A lysine on a β-strand of the target marks this site, with the antibody's light-chain loops gathered around both its charged tip and its backbone. The target is a HypC/HybG/HupF family hydrogenase formation chaperone from the TACK group, and the binder is an antibody Fv.

Target sequence: MCWGVPGKVVKVEGYSAIVDFGGGSKREVLLVVDDVKEGDFVVVHAGAAIEKIGRDELEELMGYYVEMADDPETKERIKEVMKEWLER

Starting design: VH: QVQLQETGGGLVQPGGSMKISCVTSGFYDPHAPSSWVRQSPGKGLEWVAEIITILISATTYYAPSVKGRFTVSRDDSQNMVYLQMNNLRAEDTGIYYCAQPRKGQSGMYYWGQGTTVTVSS VL: DIVLTQTPLTLPVSPGQRATISCRASQSLDDIPESSLNWYQQKPGQPPKLLVHAASKLASGVPARFSGSGSGTDFTLTIHPVEPEDFATYYCQQDLVAPYTFGGGTKLEIK

Every structure and binding outcome here is predicted, and none is measured. Binder residues carry VH or VL and are numbered sequentially along each chain, not by an antibody scheme. Residues without a chain label are the target's. Each design is compared with its parent, the best design so far.

Q: What does VL Y100->F, in CDR-L3, do?

A: The design ranks worse. The tyrosine hydrogen-bonds to the backbone of target K26, whereas phenylalanine lacks the hydroxyl and only grazes that residue. The missing bond probably explains the drop, and the parent stays.

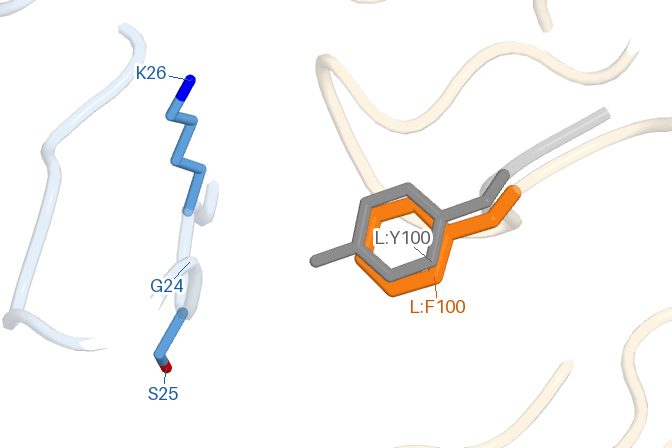
VL Y100->F is shown with the old side chain gray, the new one orange, and target G24, S25 and K26 blue. Dashes in these pictures mark polar contacts in a single prediction; the text counts only contacts that most of the models share.

Q: How does VH P30->K, in CDR-H1, fare?

A: It is predicted to be harmless but no improvement, and is not kept. Proline has no steady partner, while lysine forms a salt bridge with D71. VL S28 also gains a backbone hydrogen bond to K11. The bridge may only just repay the cost of ordering and desolvating a flexible side chain.

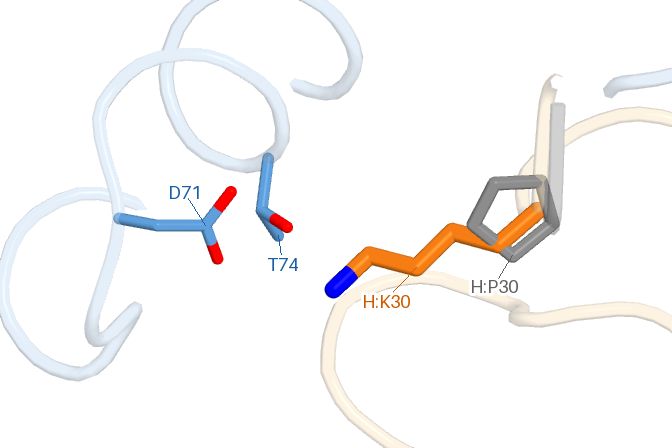
VH P30->K appears with target D71 and T74.

Q: What follows from VH L55->F in CDR-H2, together with VL D95->S, VL L96->E and VL V97->I in CDR-L3?

A: Predicted affinity falls sharply. In the parent, VH L55 nestles among P6, M62, Y65 and I78. VL L96 and VL V97 rest on I18, the valine also meets R27, and VL D95 skims K26. The variant cannot be placed reliably on the target. A bulkier ring in the pocket or a charge beside I18 could be responsible, but neither is tested alone.

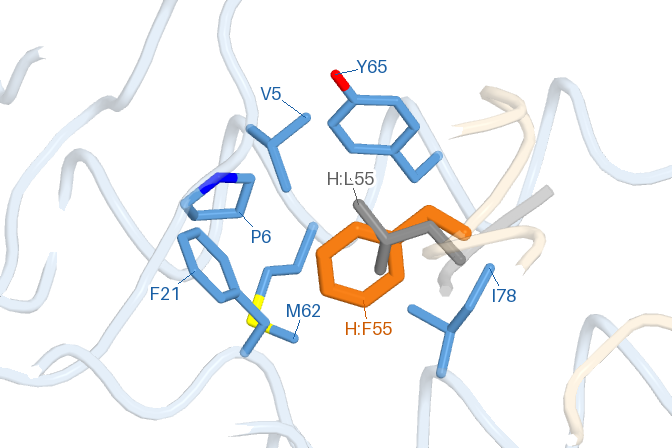
VH L55->F is drawn with target V5, P6, F21, M62, Y65 and I78.

Q: Where does VH I52->E, in CDR-H2, rank?

A: Lower than the parent. Isoleucine lies against G23 and S25. Glutamate exchanges that packing for a hydrogen bond to S25, and VL S36 loses its bond to K26. The new bond probably does not make up for lost packing and a partly buried charge.

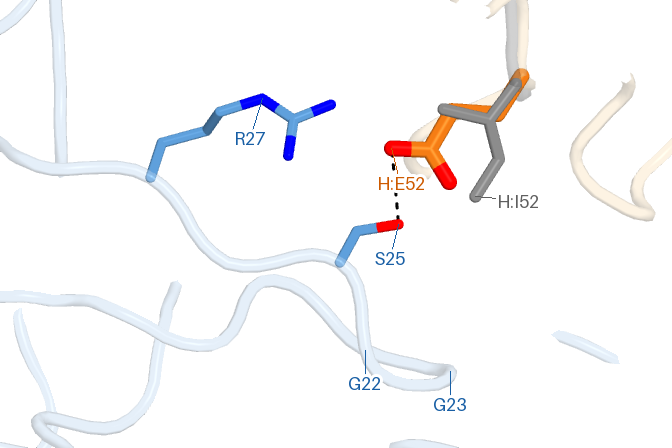
Target G22, G23, S25 and R27 accompany VH I52->E.

Q: What about VH I52->D combined with VH D29->N in CDR-H1?

A: Computed binding goes down steeply. The new aspartate also trades packing for a hydrogen bond to S25, while neutral VH N29 gives up the salt bridge to R77. Added hydrogen bonds, from VH T53 to R77 and from VL S28 to K11, do not compensate. Both mutations may contribute to the loss.

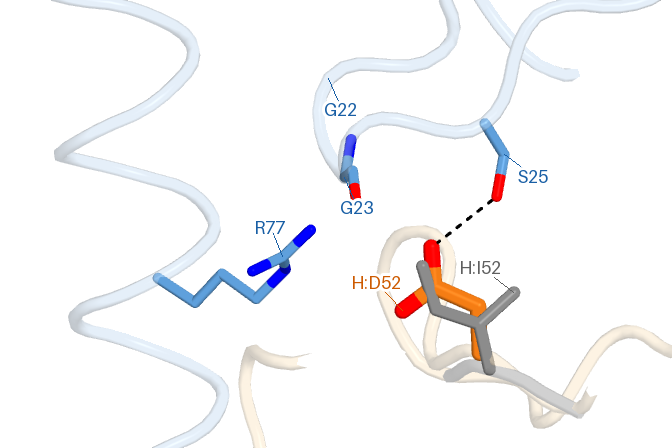
VH I52->D is shown with target G22, G23, S25 and R77.

Q: What is the effect of VH F27->L, VH H31->Y and VH P33->D in CDR-H1, plus VH L55->G?

A: The design ranks far worse. In the parent, VH H31 hydrogen-bonds to T74 and leans on T74 and R77, while VH F27 and VH P33 only brush E73 and G23, respectively. No dependable arrangement emerges for the variant. Glycine would vacate the hydrophobic pocket that VH L55 fills, a plausible cause that cannot be separated from the other mutations.

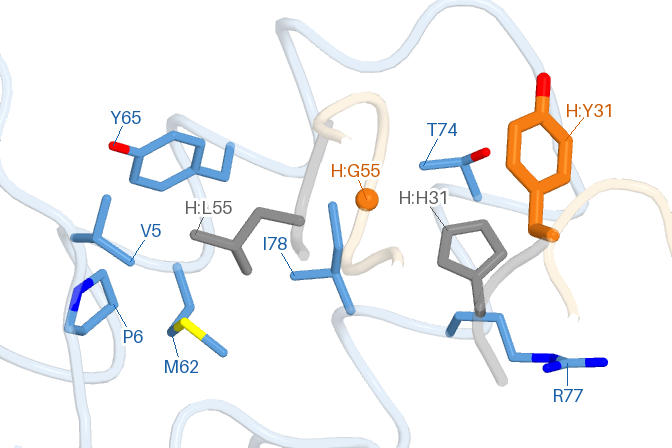
VH H31->Y and VH L55->G are laid onto the parent's pose, with target V5, P6, M62, Y65, T74, R77 and I78.

Q: How do VL P33->D in CDR-L1 and VL A98->D in CDR-L3 fare together?

A: Predicted affinity rises, and this design becomes the parent. VL D33 forms a salt bridge with R88, where proline had no steady contact. VL D98 keeps alanine's packing against R27 and adds a salt bridge to it, though the backbone bond to K26 goes.

Nearby, VL S28 and VL D31 gain backbone hydrogen bonds to K11 and R88, respectively, and VL I32 settles against K8. Some packing by VH I52, VL L96 and VL V97 is lost. Matching acids to the target's arginines probably drives the gain, though neither mutation can take sole credit.

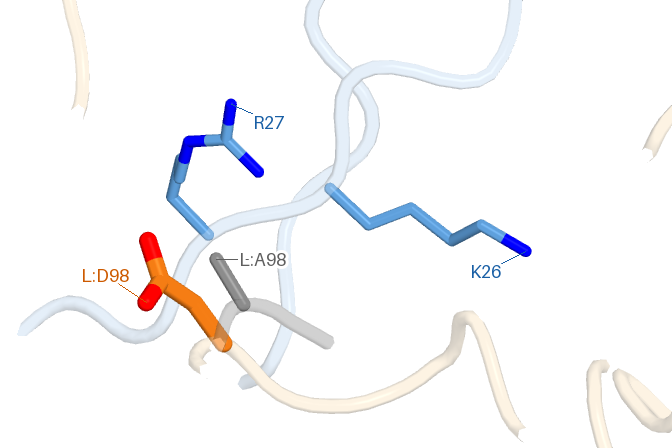
VL A98->D appears with target K26 and R27.

Q: What does VL Y100->F do in this parent?

A: It ranks better and is carried forward. Here the tyrosine hydrogen-bonds to R27 as well as the K26 backbone, and phenylalanine instead packs against R27. VL D30 gains a backbone bond to K11, VL I32 pairs backbones with V10, and VH L55 reaches V5. VL D31 lets go of R88, and VL I32 of K8.

The same mutation ranked worse earlier, so context matters. With VL D98 now pairing with R27, the hydroxyl may be dispensable and a plain ring the better neighbor.

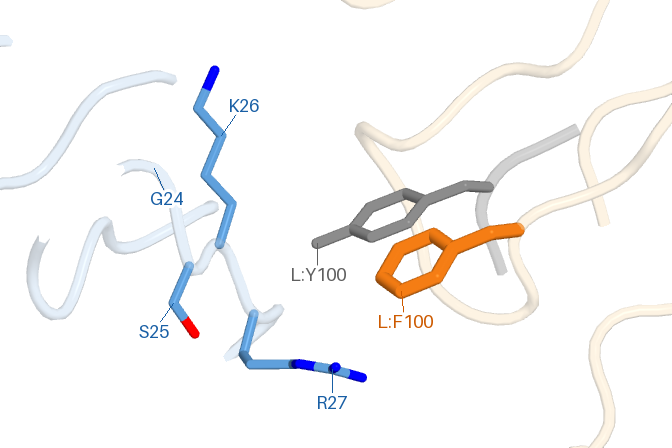
VL Y100->F is drawn with target G24, S25, K26 and R27.

Q: What comes of VH I52->R and VH I56->R in CDR-H2, with VL I32->V and VL S36->N in CDR-L1?

A: The design ranks far lower. VH I56 covers Y65, M68 and A69, but arginine retains only M68, and VH L55 loses M62. VH R52 packs against S25 and hydrogen-bonds to it and the G22 backbone, yet brings positive charge close to R77. VL V32 keeps V10 but loses E38, while VL N36 preserves the bond to K26. Poorer hydrophobic packing and charge repulsion are likely culprits, although their shares are unknown.

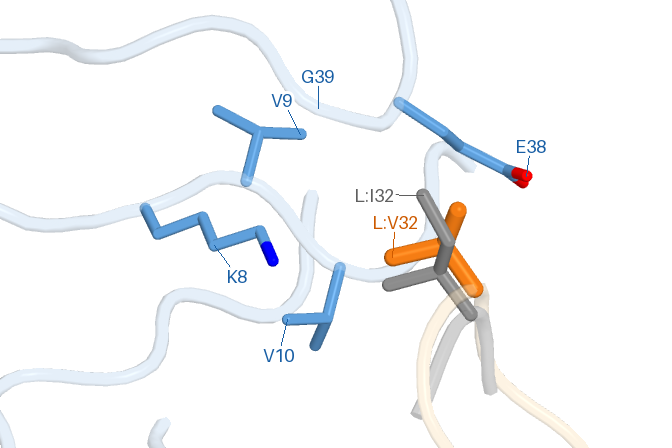
Target K8, V9, V10, E38 and G39 are shown with VL I32->V.

Q: How does the combination of VH P30->K, VH H31->F, VH I52->V and, in CDR-L1, VL S35->T compare?

A: Computed binding goes up, making this the new parent. VH K30 again bridges to D71. VH F31 gives up histidine's hydrogen bond to T74 but spreads across E73, T74 and R77. VH V52, like the isoleucine before it, hardly meets S25, and VL position 35 still has no steady partner. VL L96 regains I18, while VH L55 loses V5.

Since the lysine alone made little difference earlier, the ring lying along the helix is an appealing explanation, but no design isolates it.

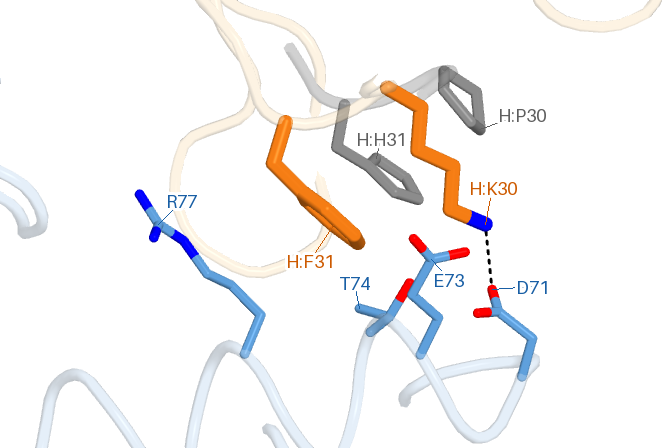
VH H31->F and VH P30->K appear with target D71, E73, T74 and R77.

Q: What happens with VH V52->L, VL V97->I and the CDR-L1 mutations VL S28->G and VL D30->S?

A: The ranking is about the same, so the parent stays. VL G28 and VL S30 keep the backbone hydrogen bonds to K11, which suggests that those bonds need no particular side chain. VH L52 still only skims S25. VL I97 turns glancing contacts with I18 and E28 into packing, without a net gain for the set.

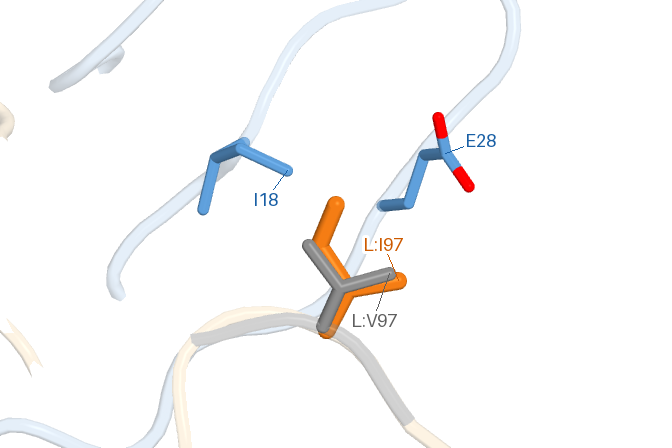
VL V97->I is drawn with target I18 and E28.

Q: How does VH A58->L, in CDR-H2, fare?

A: Predicted affinity holds roughly level, and the mutation is not kept. Neither side chain contacts the target steadily, so the added bulk seems to have nothing to act on.

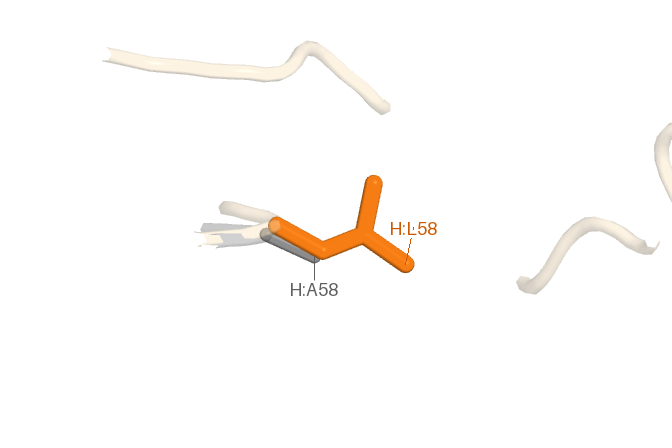
VH A58->L is shown with no target residue close enough to draw.

Q: What does VL S36->D, in CDR-L1, do?

A: Computed binding is essentially unchanged, and the parent stands. Serine now only brushes K26, while aspartate forms a salt bridge with it. That lysine already pairs with VL D31 and VL E34, so another acid may have little to add.

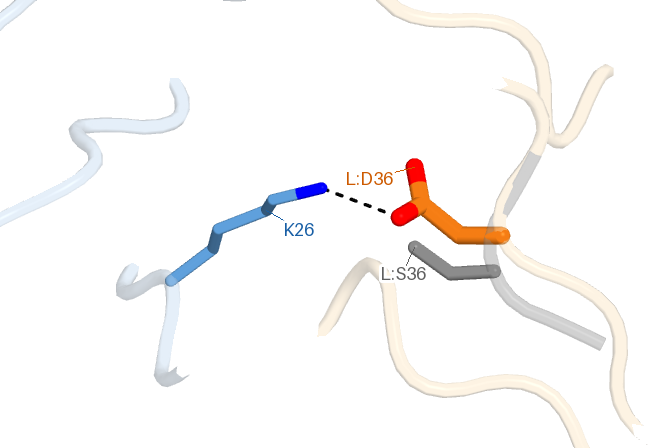
VL S36->D appears with target K26.

Q: Where does VL L96->V, in CDR-L3, leave the design?

A: The mutation is predicted to be harmful and is dropped. Leucine rests on I18, whereas the shorter valine only grazes I18 and K11. Reach appears to matter here, and added packing of VL D98 against R27 does not offset the loss.

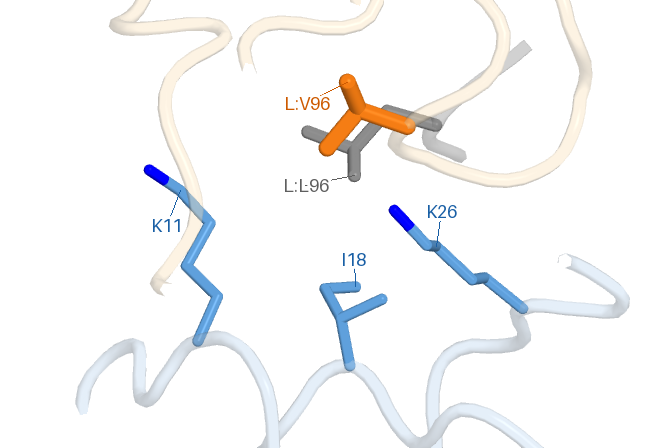
Target K11, I18 and K26 accompany VL L96->V.

Q: What is the effect of VH A32->T, in CDR-H1?

A: The design ranks about level with the parent, which is retained. Although the position adjoins VH F31, neither alanine nor threonine makes a lasting contact with the target.

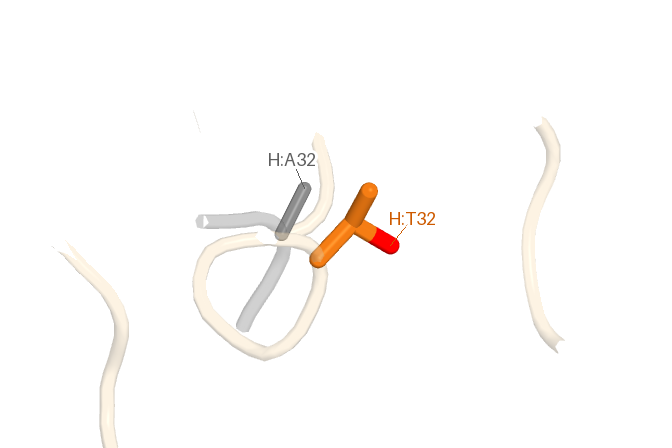
VH A32->T is shown without target residues, as none is near enough.

Q: What follows from VH K30->W in CDR-H1 together with VH E50->K in CDR-H2?

A: Predicted affinity falls a long way. Tryptophan replaces the salt bridge to D71 with packing against E73. VH K50 loses glutamate's salt bridge to R27, and VL F100 also comes off that arginine. Because an earlier parent did about as well with or without the D71 bridge, the charge reversal near R27 is the likelier cause, though it is not tested separately.

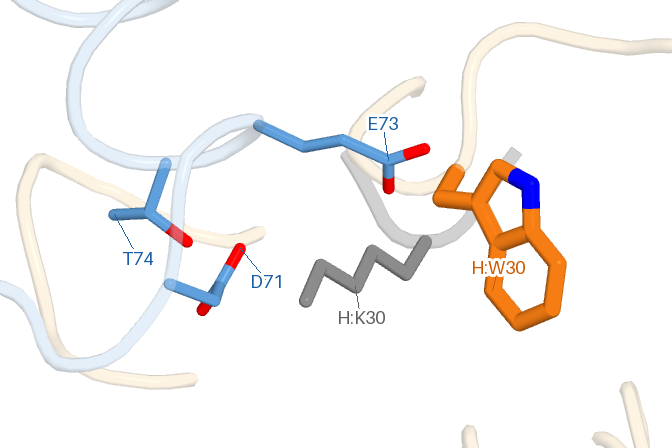
VH K30->W is drawn with target D71, E73 and T74.

The best design overall carries VH P30->K, VH H31->F and VH I52->V, with VL P33->D, VL S35->T, VL A98->D and VL Y100->F. It ranks far better than the start, and its interface is predicted with confidence.

Final design: VH: QVQLQETGGGLVQPGGSMKISCVTSGFYDKFAPSSWVRQSPGKGLEWVAEIVTILISATTYYAPSVKGRFTVSRDDSQNMVYLQMNNLRAEDTGIYYCAQPRKGQSGMYYWGQGTTVTVSS VL: DIVLTQTPLTLPVSPGQRATISCRASQSLDDIDETSLNWYQQKPGQPPKLLVHAASKLASGVPARFSGSGSGTDFTLTIHPVEPEDFATYYCQQDLVDPFTFGGGTKLEIK

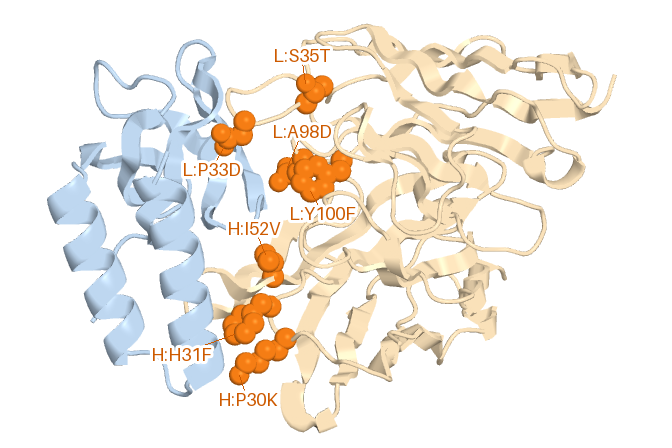
The whole final complex is shown with the target pale blue, the binder pale orange, and side chains that differ from the start as orange spheres.

Along the target's strands, the predictions favor acids backed by nonpolar packing. R27 takes salt bridges from VH E50 and VL D98 and aromatic contact from VH Y61 and VL F100, with phenylalanine preferred only after VL D33 and VL D98 are in place. VL D31 and VL E34 pair with K26, and VL D33 with K8 and R88, despite nearby D20. CDR-L1 adds backbone bonds to V10 and K11, and I18 favors the reach of leucine at VL position 96.

Toward the helices, the predictions favor hydrophobic side chains: VH I54 on F21, VH L55 among P6, M62, Y65 and I78, and VH I56 over Y65, M68 and A69. The ring of VH F31 lies along E73, T74 and R77, beside the bridge from VH K30 to D71.

The changes to avoid are charge at VH position 52 and a shorter side chain at VL position 96. On the less direct evidence of combined mutations, the same goes for replacing VH L55 or placing positive charge at VH positions 50 and 56. An extra salt bridge does not by itself ensure higher predicted affinity.